This site on a bacterial glyoxalase poses a mixed chemical problem. Its strands and loops display aromatic rings and methionines among charged and polar groups, with a helix alongside. A helical minibinder has to cover the greasy patches without stranding polar atoms that would otherwise be in water. All structures and binding effects described here are computed predictions, not measurements.

Target sequence: MIKKVAFFSHRSKDVEQDKRFYGELLGLKLAMNHEDKWIEFDTPEGKTIAIETFSPEGTPPTLALETDDIEAEVARLKSEGVEFRGEIMDNKVCKMAFAIDPSGNTVMLHQIEPARLAQMEAAKEAQS

Starting binder: MSPYQKAAELVMEVVEEFFDENGLGDDQYDRVESIYRMAEIMMQNAFVNGIKPTKDYIKEVLQ

Predicted complex (target, then binder):
Amino acid sequence: MIKKVAFFSHRSKDVEQDKRFYGELLGLKLAMNHEDKWIEFDTPEGKTIAIETFSPEGTPPTLALETDDIEAEVARLKSEGVEFRGEIMDNKVCKMAFAIDPSGNTVMLHQIEPARLAQMEAAKEAQS
Amino acid sequence: MSPYQKAAELVMEVVEEFFDENGLGDDQYDRVESIYRMAEIMMQNAFVNGIKPTKDYIKEVLQ
Repeated sequence: MIKKVAFFSHRSKDVEQDKRFYGELLGLKLAMNHEDKWIEFDTPEGKTIAIETFSPEGTPPTLALETDDIEAEVARLKSEGVEFRGEIMDNKVCKMAFAIDPSGNTVMLHQIEPARLAQMEAAKEAQS
Repeated sequence: MSPYQKAAELVMEVVEEFFDENGLGDDQYDRVESIYRMAEIMMQNAFVNGIKPTKDYIKEVLQ
């Protein structure tokens, strides 16, 4: 089942203008800046909106949706005729699949690896 | 192993080296998770946008 939005990201043409737009004009909290290549803003509900500068020109926004069973979801969507680009990727920290919506947009289906989820929960409990 | 799976493994290899070289661990959870999201976009670029990932490319993105 789709559980939540995992994150959004947008390619930036001008990182300084976009930092002003998201941080000052929209008033979102700057949560992370990795060398102006990947910058995260948090909504008040804790959703991650990122901008990034390393993707090729023209790269469309990314919508990442979290599922609790990516194999079942991909199989079900394929049986309904949904197009996918490639196979489920397994990178040890998550599994991903790339569905194509009826308008031709890519949607990332994302499932966090259970060990990574356990680390996230342990790290939150170890806050000092 | 598919070319997409090989790309994901290469991205993660370089990310893990980056974590080791910069001492990133449990006490920097927010940054580690942010780097993982960055890595996932690099994987998507290889998969959907046809960017062949090389070790040098991935290192340049991560610095």

Every swap is made in the binder. Each design is built on, and compared with, the parent sequence, meaning the best one so far.

## Design 1

Problem: On the binder's second helix, M38 rests against target H34, W38 and F54, and M43 against target M89, N91 and M96. On the third, L62 makes a backbone hydrogen bond to target H34. How would you characterise the predicted impact of M38→I, M43→I and L62→V on the bound state?

Solution: It is stabilised in the model, and all three swaps enter the parent sequence. I38 keeps target W38 and F54, I43 meets target M89, M96 and F98, and V62 keeps the backbone bond. Isoleucine may fill these nonpolar patches with less flexibility to lose than methionine, though no swap is isolated.

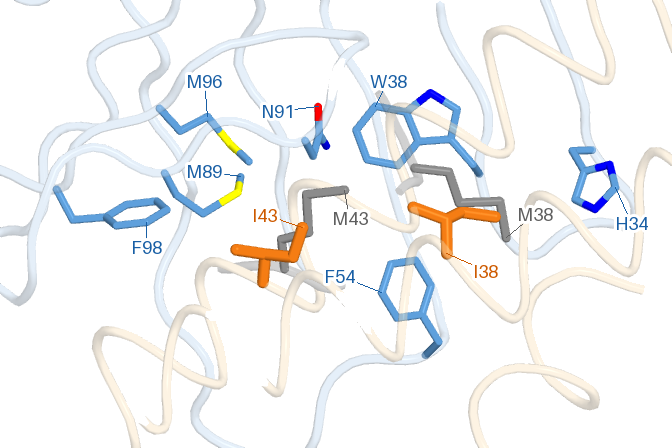
M38→I and M43→I near target W38, F54, M89, M96 and F98, with old side chains gray, new ones orange and target residues blue. The close-ups each come from a single predicted structure, whose polar contacts are dashed; the text follows the consensus of the predictions, so the two can differ.

## Design 2

Problem: Binder I43 lies against target M89, M96 and F98. Rate I43→D as positive, negative or null for predicted affinity.

Solution: Strongly negative, most likely, so I43 stays. The model cannot place this binder reliably. Burying a carboxylate among methionines and an aromatic ring probably strips away its water and offers nothing in return.

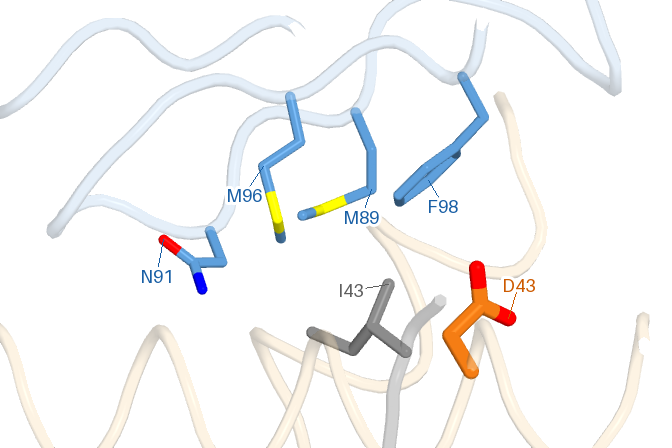
I43→D, laid onto the parent's pose, beside target M89, N91, M96 and F98.

## Design 3

Problem: Binder Q44 hydrogen-bonds to target T62 and touches target F98 and M108, while binder F47 covers target G86, M89 and F98. Is predicted binding worse or better with Q44→E and F47→W?

Solution: Far worse, and both are dropped. E44 keeps the T62 bond and W47 still meets target M89 and F98, but binder E40 loses its salt bridge to target R116. The larger ring or the new charge may shift the helix.

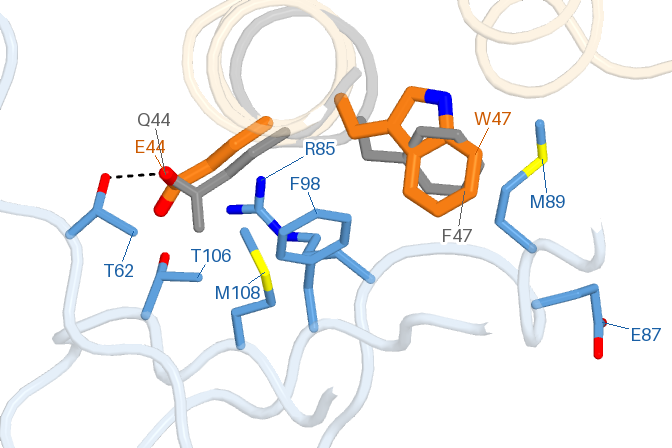
Q44→E and F47→W among target T62, M89, F98 and M108.

## Design 4

Problem: Binder E40 touches target C94 and M96, hydrogen-bonds to target H110 and pairs with target R116. Binder Q44 bonds to target T62, and Y57 to the backbone of target F54. Could you say whether E40→T, Q44→E and Y57→H are predicted to be favourable together?

Solution: Neutral in the model, so the parent stands. T40 sits against target M96 and M108, E44 still bonds to T62, and H57 only grazes F54. Binder R37 gains a salt bridge to the target's own E40, possibly offsetting the lost bonds. Since E44 is tolerated here, tryptophan becomes the likelier culprit in design 3.

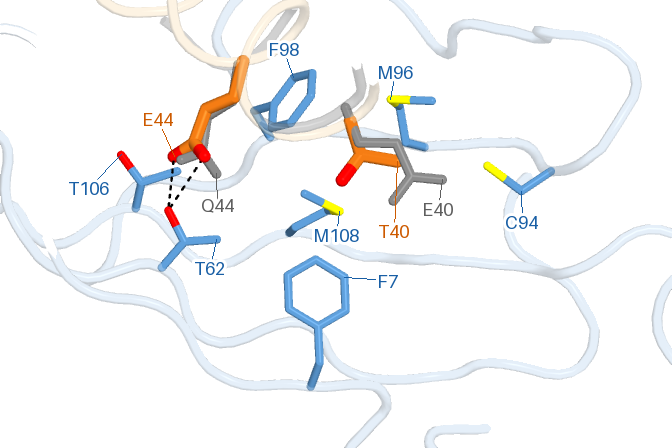
E40→T and Q44→E near target T62, M96, F98 and M108.

## Design 5

Problem: E9, on the binder's first helix, has no lasting contact with the target. Would E9→Q make a stronger or a weaker candidate for binding?

Solution: Neither; it is predicted to be equivalent, and E9 stays. Glutamine finds no steady partner either, so the charge here probably matters little.

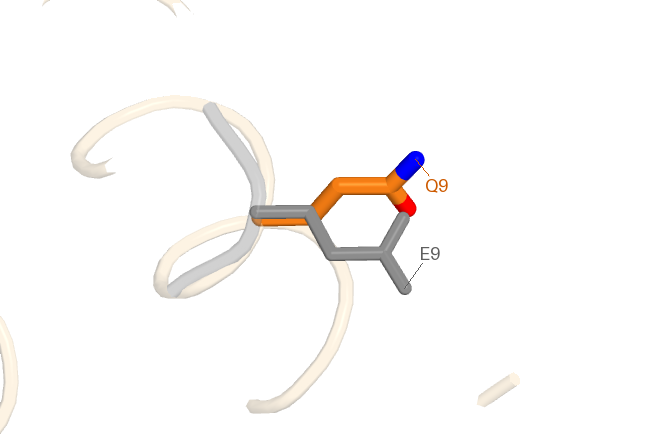
E9→Q, with no target residue close enough to be drawn.

## Design 6

Problem: Binder F47, late in the second helix, covers target G86, M89 and F98. What is the predicted impact of F47→V on the bound state?

Solution: It is stabilised in the model, and V47 joins the parent. Valine touches target R85, M89 and F98. Binder S2 now hydrogen-bonds to target E87, and binder Y4 and Q5 replace A8 against target M89. A smaller side chain may let the binder's N-terminal end settle onto this loop, which also fits the poor showing of the design with tryptophan.

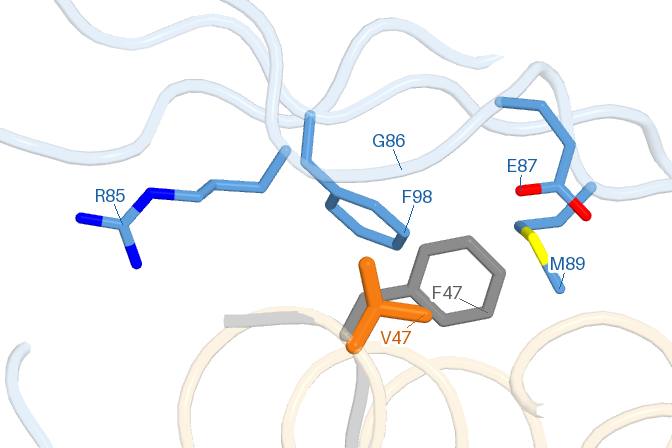
F47→V beside target R85, G86, E87, M89 and F98.

## Design 7

Problem: Q63, the binder's last residue, makes backbone hydrogen bonds with target H34 and K37. Rate Q63→S as positive, negative or null for predicted affinity.

Solution: Null, most likely, and Q63 stays. Serine keeps only the K37 bond. A backbone contact at a chain end probably depends little on the side chain.

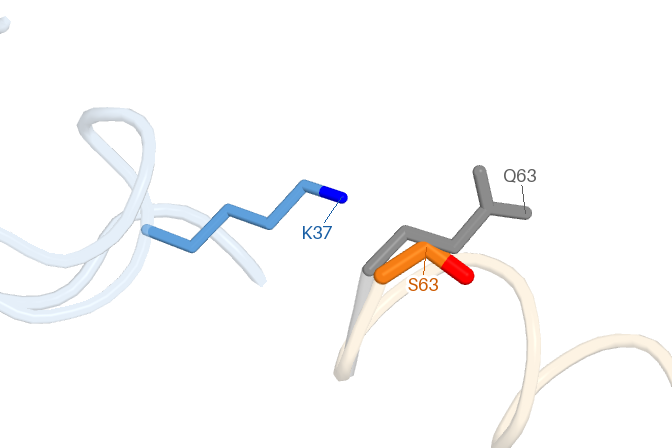
Q63→S next to target K37.

## Design 8

Problem: Binder Y36 leans on target V93 and R116, and binder E40 bonds to target H110 and R116. Is predicted binding worse or better with Y36→V and E40→V?

Solution: Much worse; neither is kept. V36 touches only V93, and V40 makes nonpolar contacts with target F7, M96 and M108. Both positions let go of R116. Threonine, similar in size to valine, is tolerated at 40 in design 4, so the missing tyrosine or the wholly nonpolar residue at 40 may be responsible.

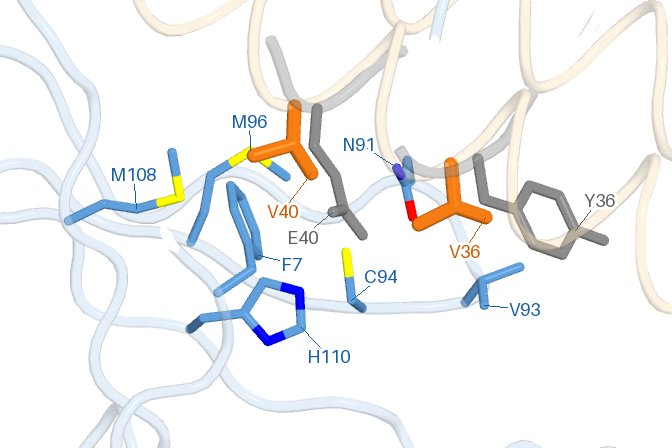
E40→V and Y36→V near target F7, V93, M96, M108 and H110.

## Design 9

Problem: M12, on the binder's first helix, reaches target N91 and V93. Could you say whether M12→L is predicted to favour binding?

Solution: No, it is computed to be unfavourable, and M12 stays. Leucine touches only N91, and the hydrogen bonds from binder S2 and Q5 to target E87 and D90 disappear. The shorter, branched side chain may seat this helix less well against the loop.

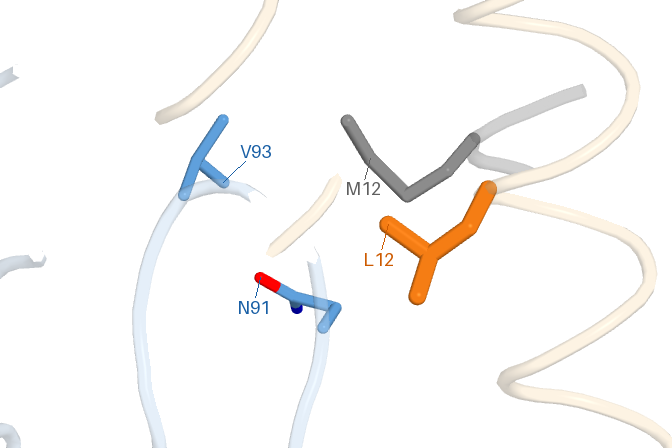
M12→L beside target N91 and V93.

## Design 10

Problem: Binder A7 has no steady target contact, D30 touches target M32, and Q44 bonds to target T62 beside target F98 and M108. Would A7→G, D30→L and Q44→W make a stronger or a weaker candidate?

Solution: Weaker, the prediction suggests, so the parent stands. G7 remains out of contact, and L30 only brushes target M32 and Q127. W44 keeps its neighbours and adds target T106, while binder V47 loses target M89. The bulky ring may displace the helix, or glycine may weaken the fold; the contacts do not settle it.

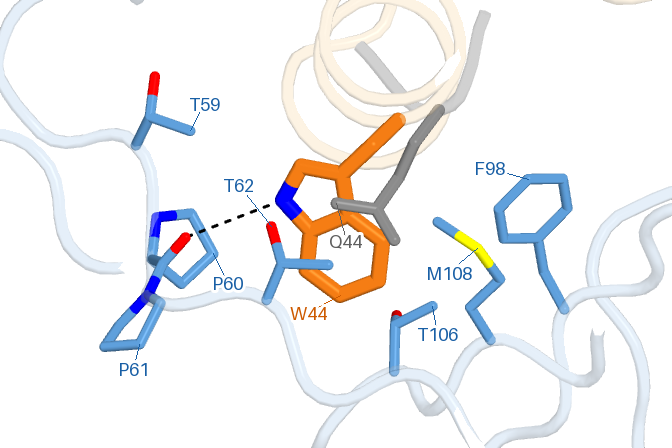
Q44→W among target T62, F98, T106 and M108.

## Design 11

Problem: Binder R37 lies along target F7 and W38 and hydrogen-bonds to target H110, close to the like charge of target R116. Binder V61 touches target F54 and makes a backbone bond to target K37. What is the predicted impact of R37→I and V61→S on the bound state?

Solution: It is greatly destabilised in the model, and both are dropped. S61 keeps its contacts, whereas I37 touches target H34 and W38 but loses F7 and H110. Arginine's reach and polar tip may outweigh any repulsion, although serine could share the blame.

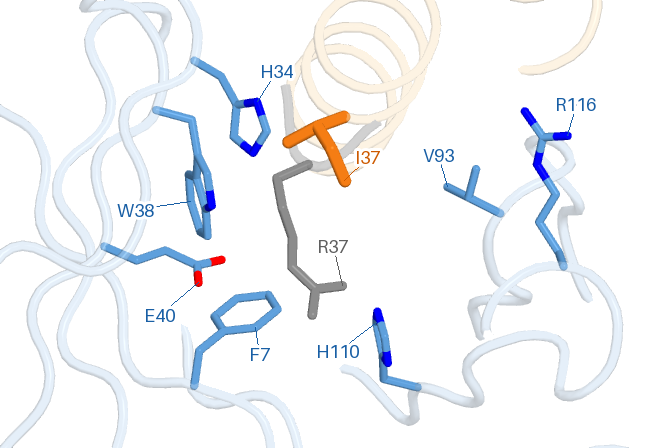
R37→I near target F7, H34, W38, H110 and R116.

## Design 12

Problem: Binder R37 reaches target F7, W38 and H110, I38 rests on target W38 and F54, and N45 hydrogen-bonds to target S55. Rate R37→V, I38→T and N45→D together for predicted affinity.

Solution: Strongly negative, most likely, and the parent stands. No dependable pose emerges, so new contacts are unknown. Shortening residue 37, setting a hydroxyl against aromatic rings and adding a charge could each contribute.

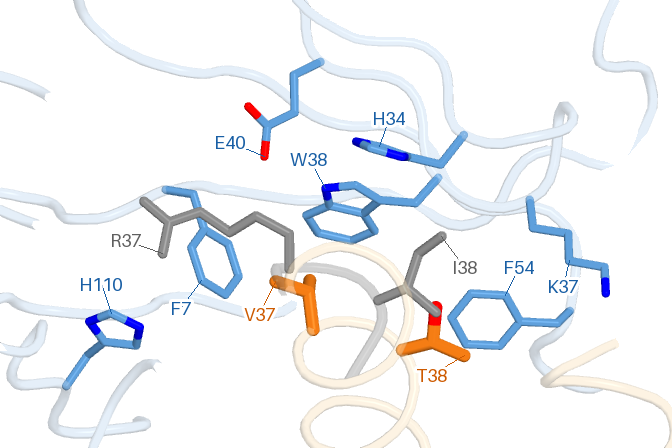
R37→V and I38→T near target F7, W38, F54 and H110.

## Design 13

Problem: Binder Q5 touches target M89 and bonds to the backbone of target D90, while binder E33 forms a salt bridge with target R116. Is predicted binding worse or better with Q5→F and E33→G?

Solution: Far worse; neither is kept. F5 lies on target G86 and M89, but its ring cannot replace the hydrogen bond, and G33 hardly reaches R116. Glycine removes an ion pair and may also loosen the second helix, though the two swaps cannot be separated.

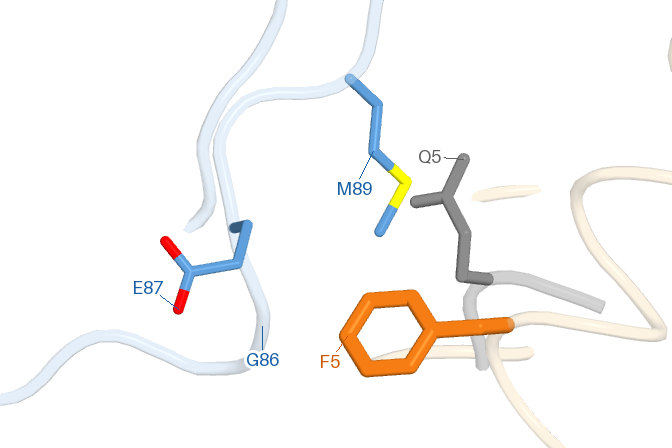
Q5→F, with the old binder laid onto the new pose, near target G86, E87 and M89.

## Design 14

Problem: Early in the second helix, binder D30 touches target M32, and binder S34 touches target H34 and W38. Could you say whether D30→L and S34→P are predicted to favour binding?

Solution: Yes, the pair is computed to be favourable and enters the parent. L30 lies on M32, P34 contacts all three target residues, and binder I38 regains target H34. Nonpolar side chains plausibly suit this methionine and these rings, enough to offset proline's usual cost in a helix. Neither swap earns the credit alone.

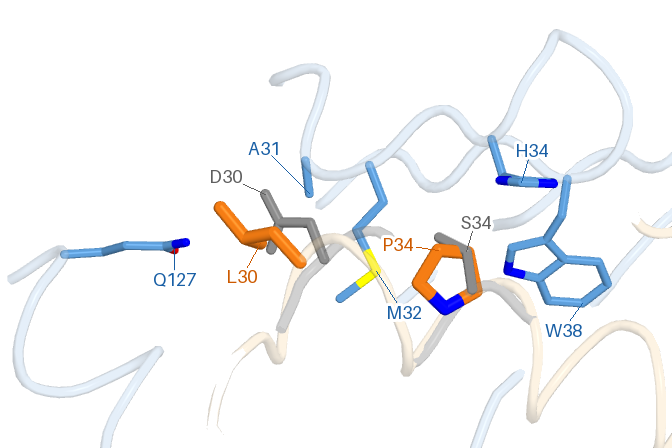
S34→P and D30→L near target M32, H34 and W38.

## Design 15

Problem: Binder L30 and E33 both touch target M32, and E33 pairs with target R116. Would L30→A and E33→T make a stronger or a weaker candidate?

Solution: Much weaker, the prediction suggests, so both are dropped. A30 loses steady contact, and binder Y29 slips off target M32 and A123. T33 still touches M32 but offers R116 only a neutral hydrogen bond. Thinner cover over M32 and the lost ion pair are both plausible causes.

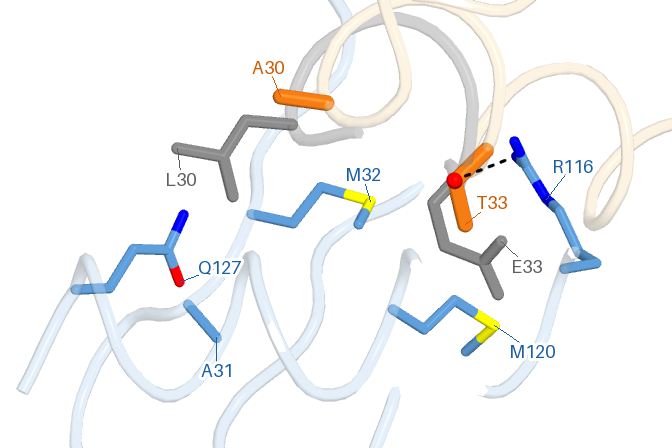
E33→T and L30→A near target M32, R116 and M120.

## Design 16

Problem: Binder R37 spans target F7, W38 and H110, and binder Y57 bonds to the backbone of target F54. What is the predicted impact of R37→H and Y57→W on the bound state?

Solution: It is greatly destabilised in the model, and the parent stands. The binder takes a different pose, with H37 on target V93 and W57 on target P56. Histidine may be too short to do arginine's job, as with the other replacements at 37, but each comes with additional swaps.

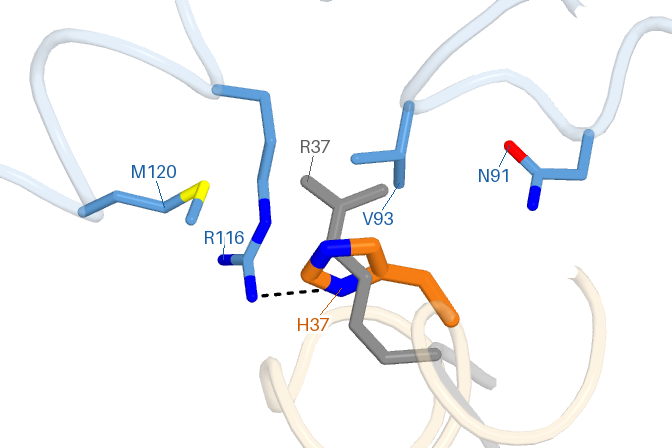
R37→H, with the old binder laid onto the new pose, near target N91, V93, R116 and M120.

## Design 17

Problem: Binder E40 touches target C94 and M96, hydrogen-bonds to target H110 and pairs with target R116. Rate E40→F as positive, negative or null for predicted affinity.

Solution: Strongly negative, most likely, so E40 stays. F40 fits against target V93, C94, M96 and H110 but makes neither polar bond, and binder R37 loses its own bond to H110. The design with threonine manages without glutamate's bonds, so a bulky, nonpolar ring disturbing its polar neighbours is probably part of the cost.

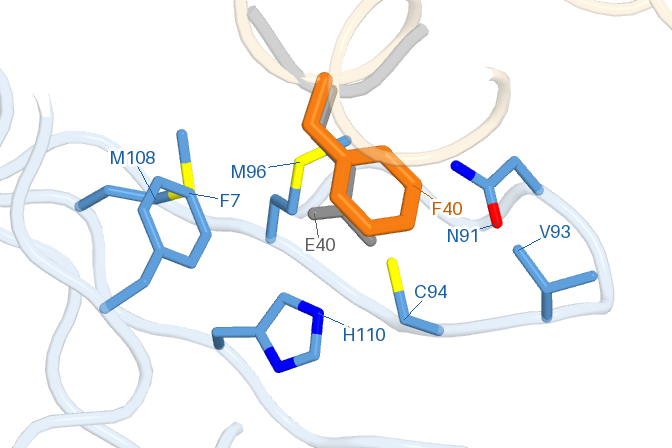
E40→F among target V93, C94, M96 and H110.

## Design 18

Problem: Binder Y4 lies on target G86 and M89, while binder R31 has no steady target contact. Is predicted binding worse or better with Y4→P and R31→K?

Solution: Neither; it is about unchanged in the model, and the parent stands. P4 just grazes M89, K31 finds no partner, and binder S2 and Q5 lose their hydrogen bonds. These N-terminal contacts may therefore be dispensable, which suggests that their gain or loss does not fully explain earlier outcomes.

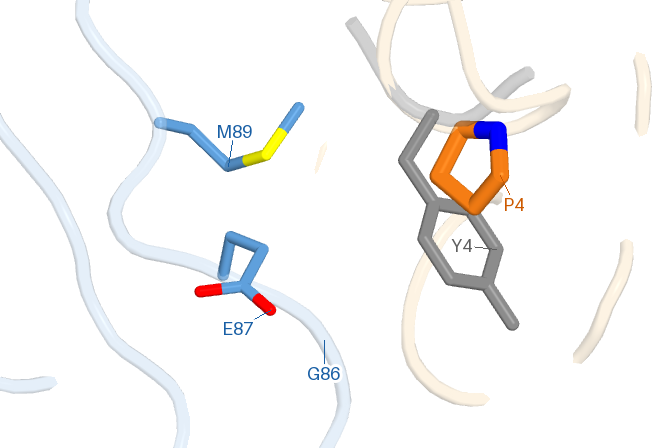
Y4→P beside target G86, E87 and M89.

## Design 19

Problem: Binder M42 touches target F54, and binder Q63 makes a backbone bond to target K37. Could you say whether M42→L and Q63→S are predicted to favour binding?

Solution: They are computed to be neutral and are not kept. Both contacts survive, so leucine apparently covers the ring as well as methionine does.

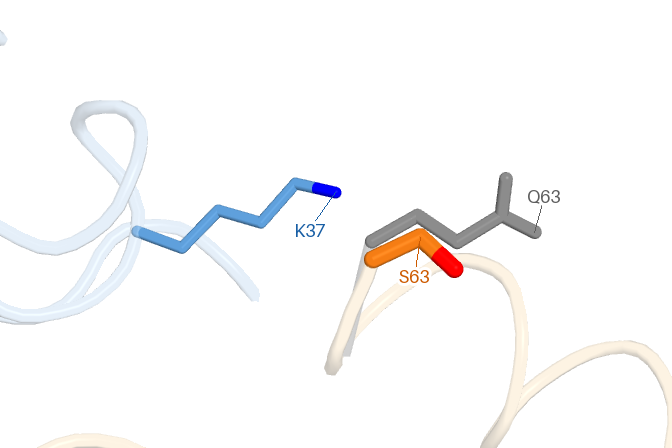
Q63→S beside target K37.

## What the predictions favor

The best sequence overall is design 14, carrying D30→L, S34→P, M38→I, M43→I, F47→V and L62→V. It is predicted to bind far better than the starting binder, with a confidently modelled interface.

Final binder: MSPYQKAAELVMEVVEEFFDENGLGDDQYLRVEPIYRIAEIMIQNAVVNGIKPTKDYIKEVVQ

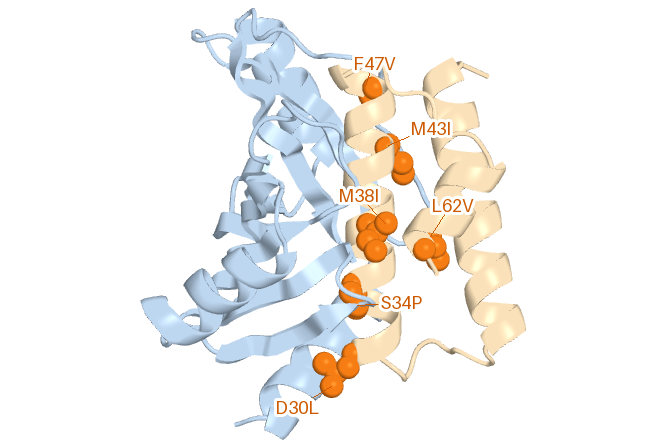
The final complex, with the target pale blue, the binder pale orange and side chains that differ from the start as orange spheres.

The binder's second helix carries most of the interface, and the predictions favor compact nonpolar residues along it. Binder L30 and P34 cover target M32 and its aromatic neighbours, while I38, I41 and methionine or leucine at 42 meet target F54. Binder I43 and V47 cover the patch formed by target M89, M96 and F98. On the first helix, methionine is preferred to leucine at 12, beside target N91.

Around target H110 and R116, the predictions favor keeping binder E33, Y36, R37 and E40, although evidence for the first three comes only from combined swaps, and threonine passes at 40 in one combination. Glutamine at binder position 44 supplies a hydrogen bond to target T62, as can glutamate. Binder positions 4, 9, 31 and 63 tolerate the swaps tried.

The clearest things to avoid are a negative charge at binder position 43 and an aromatic ring at 40. Shorter residues at 33 or 37 and tryptophan at 44 or 47 also appear only in designs predicted to bind less well.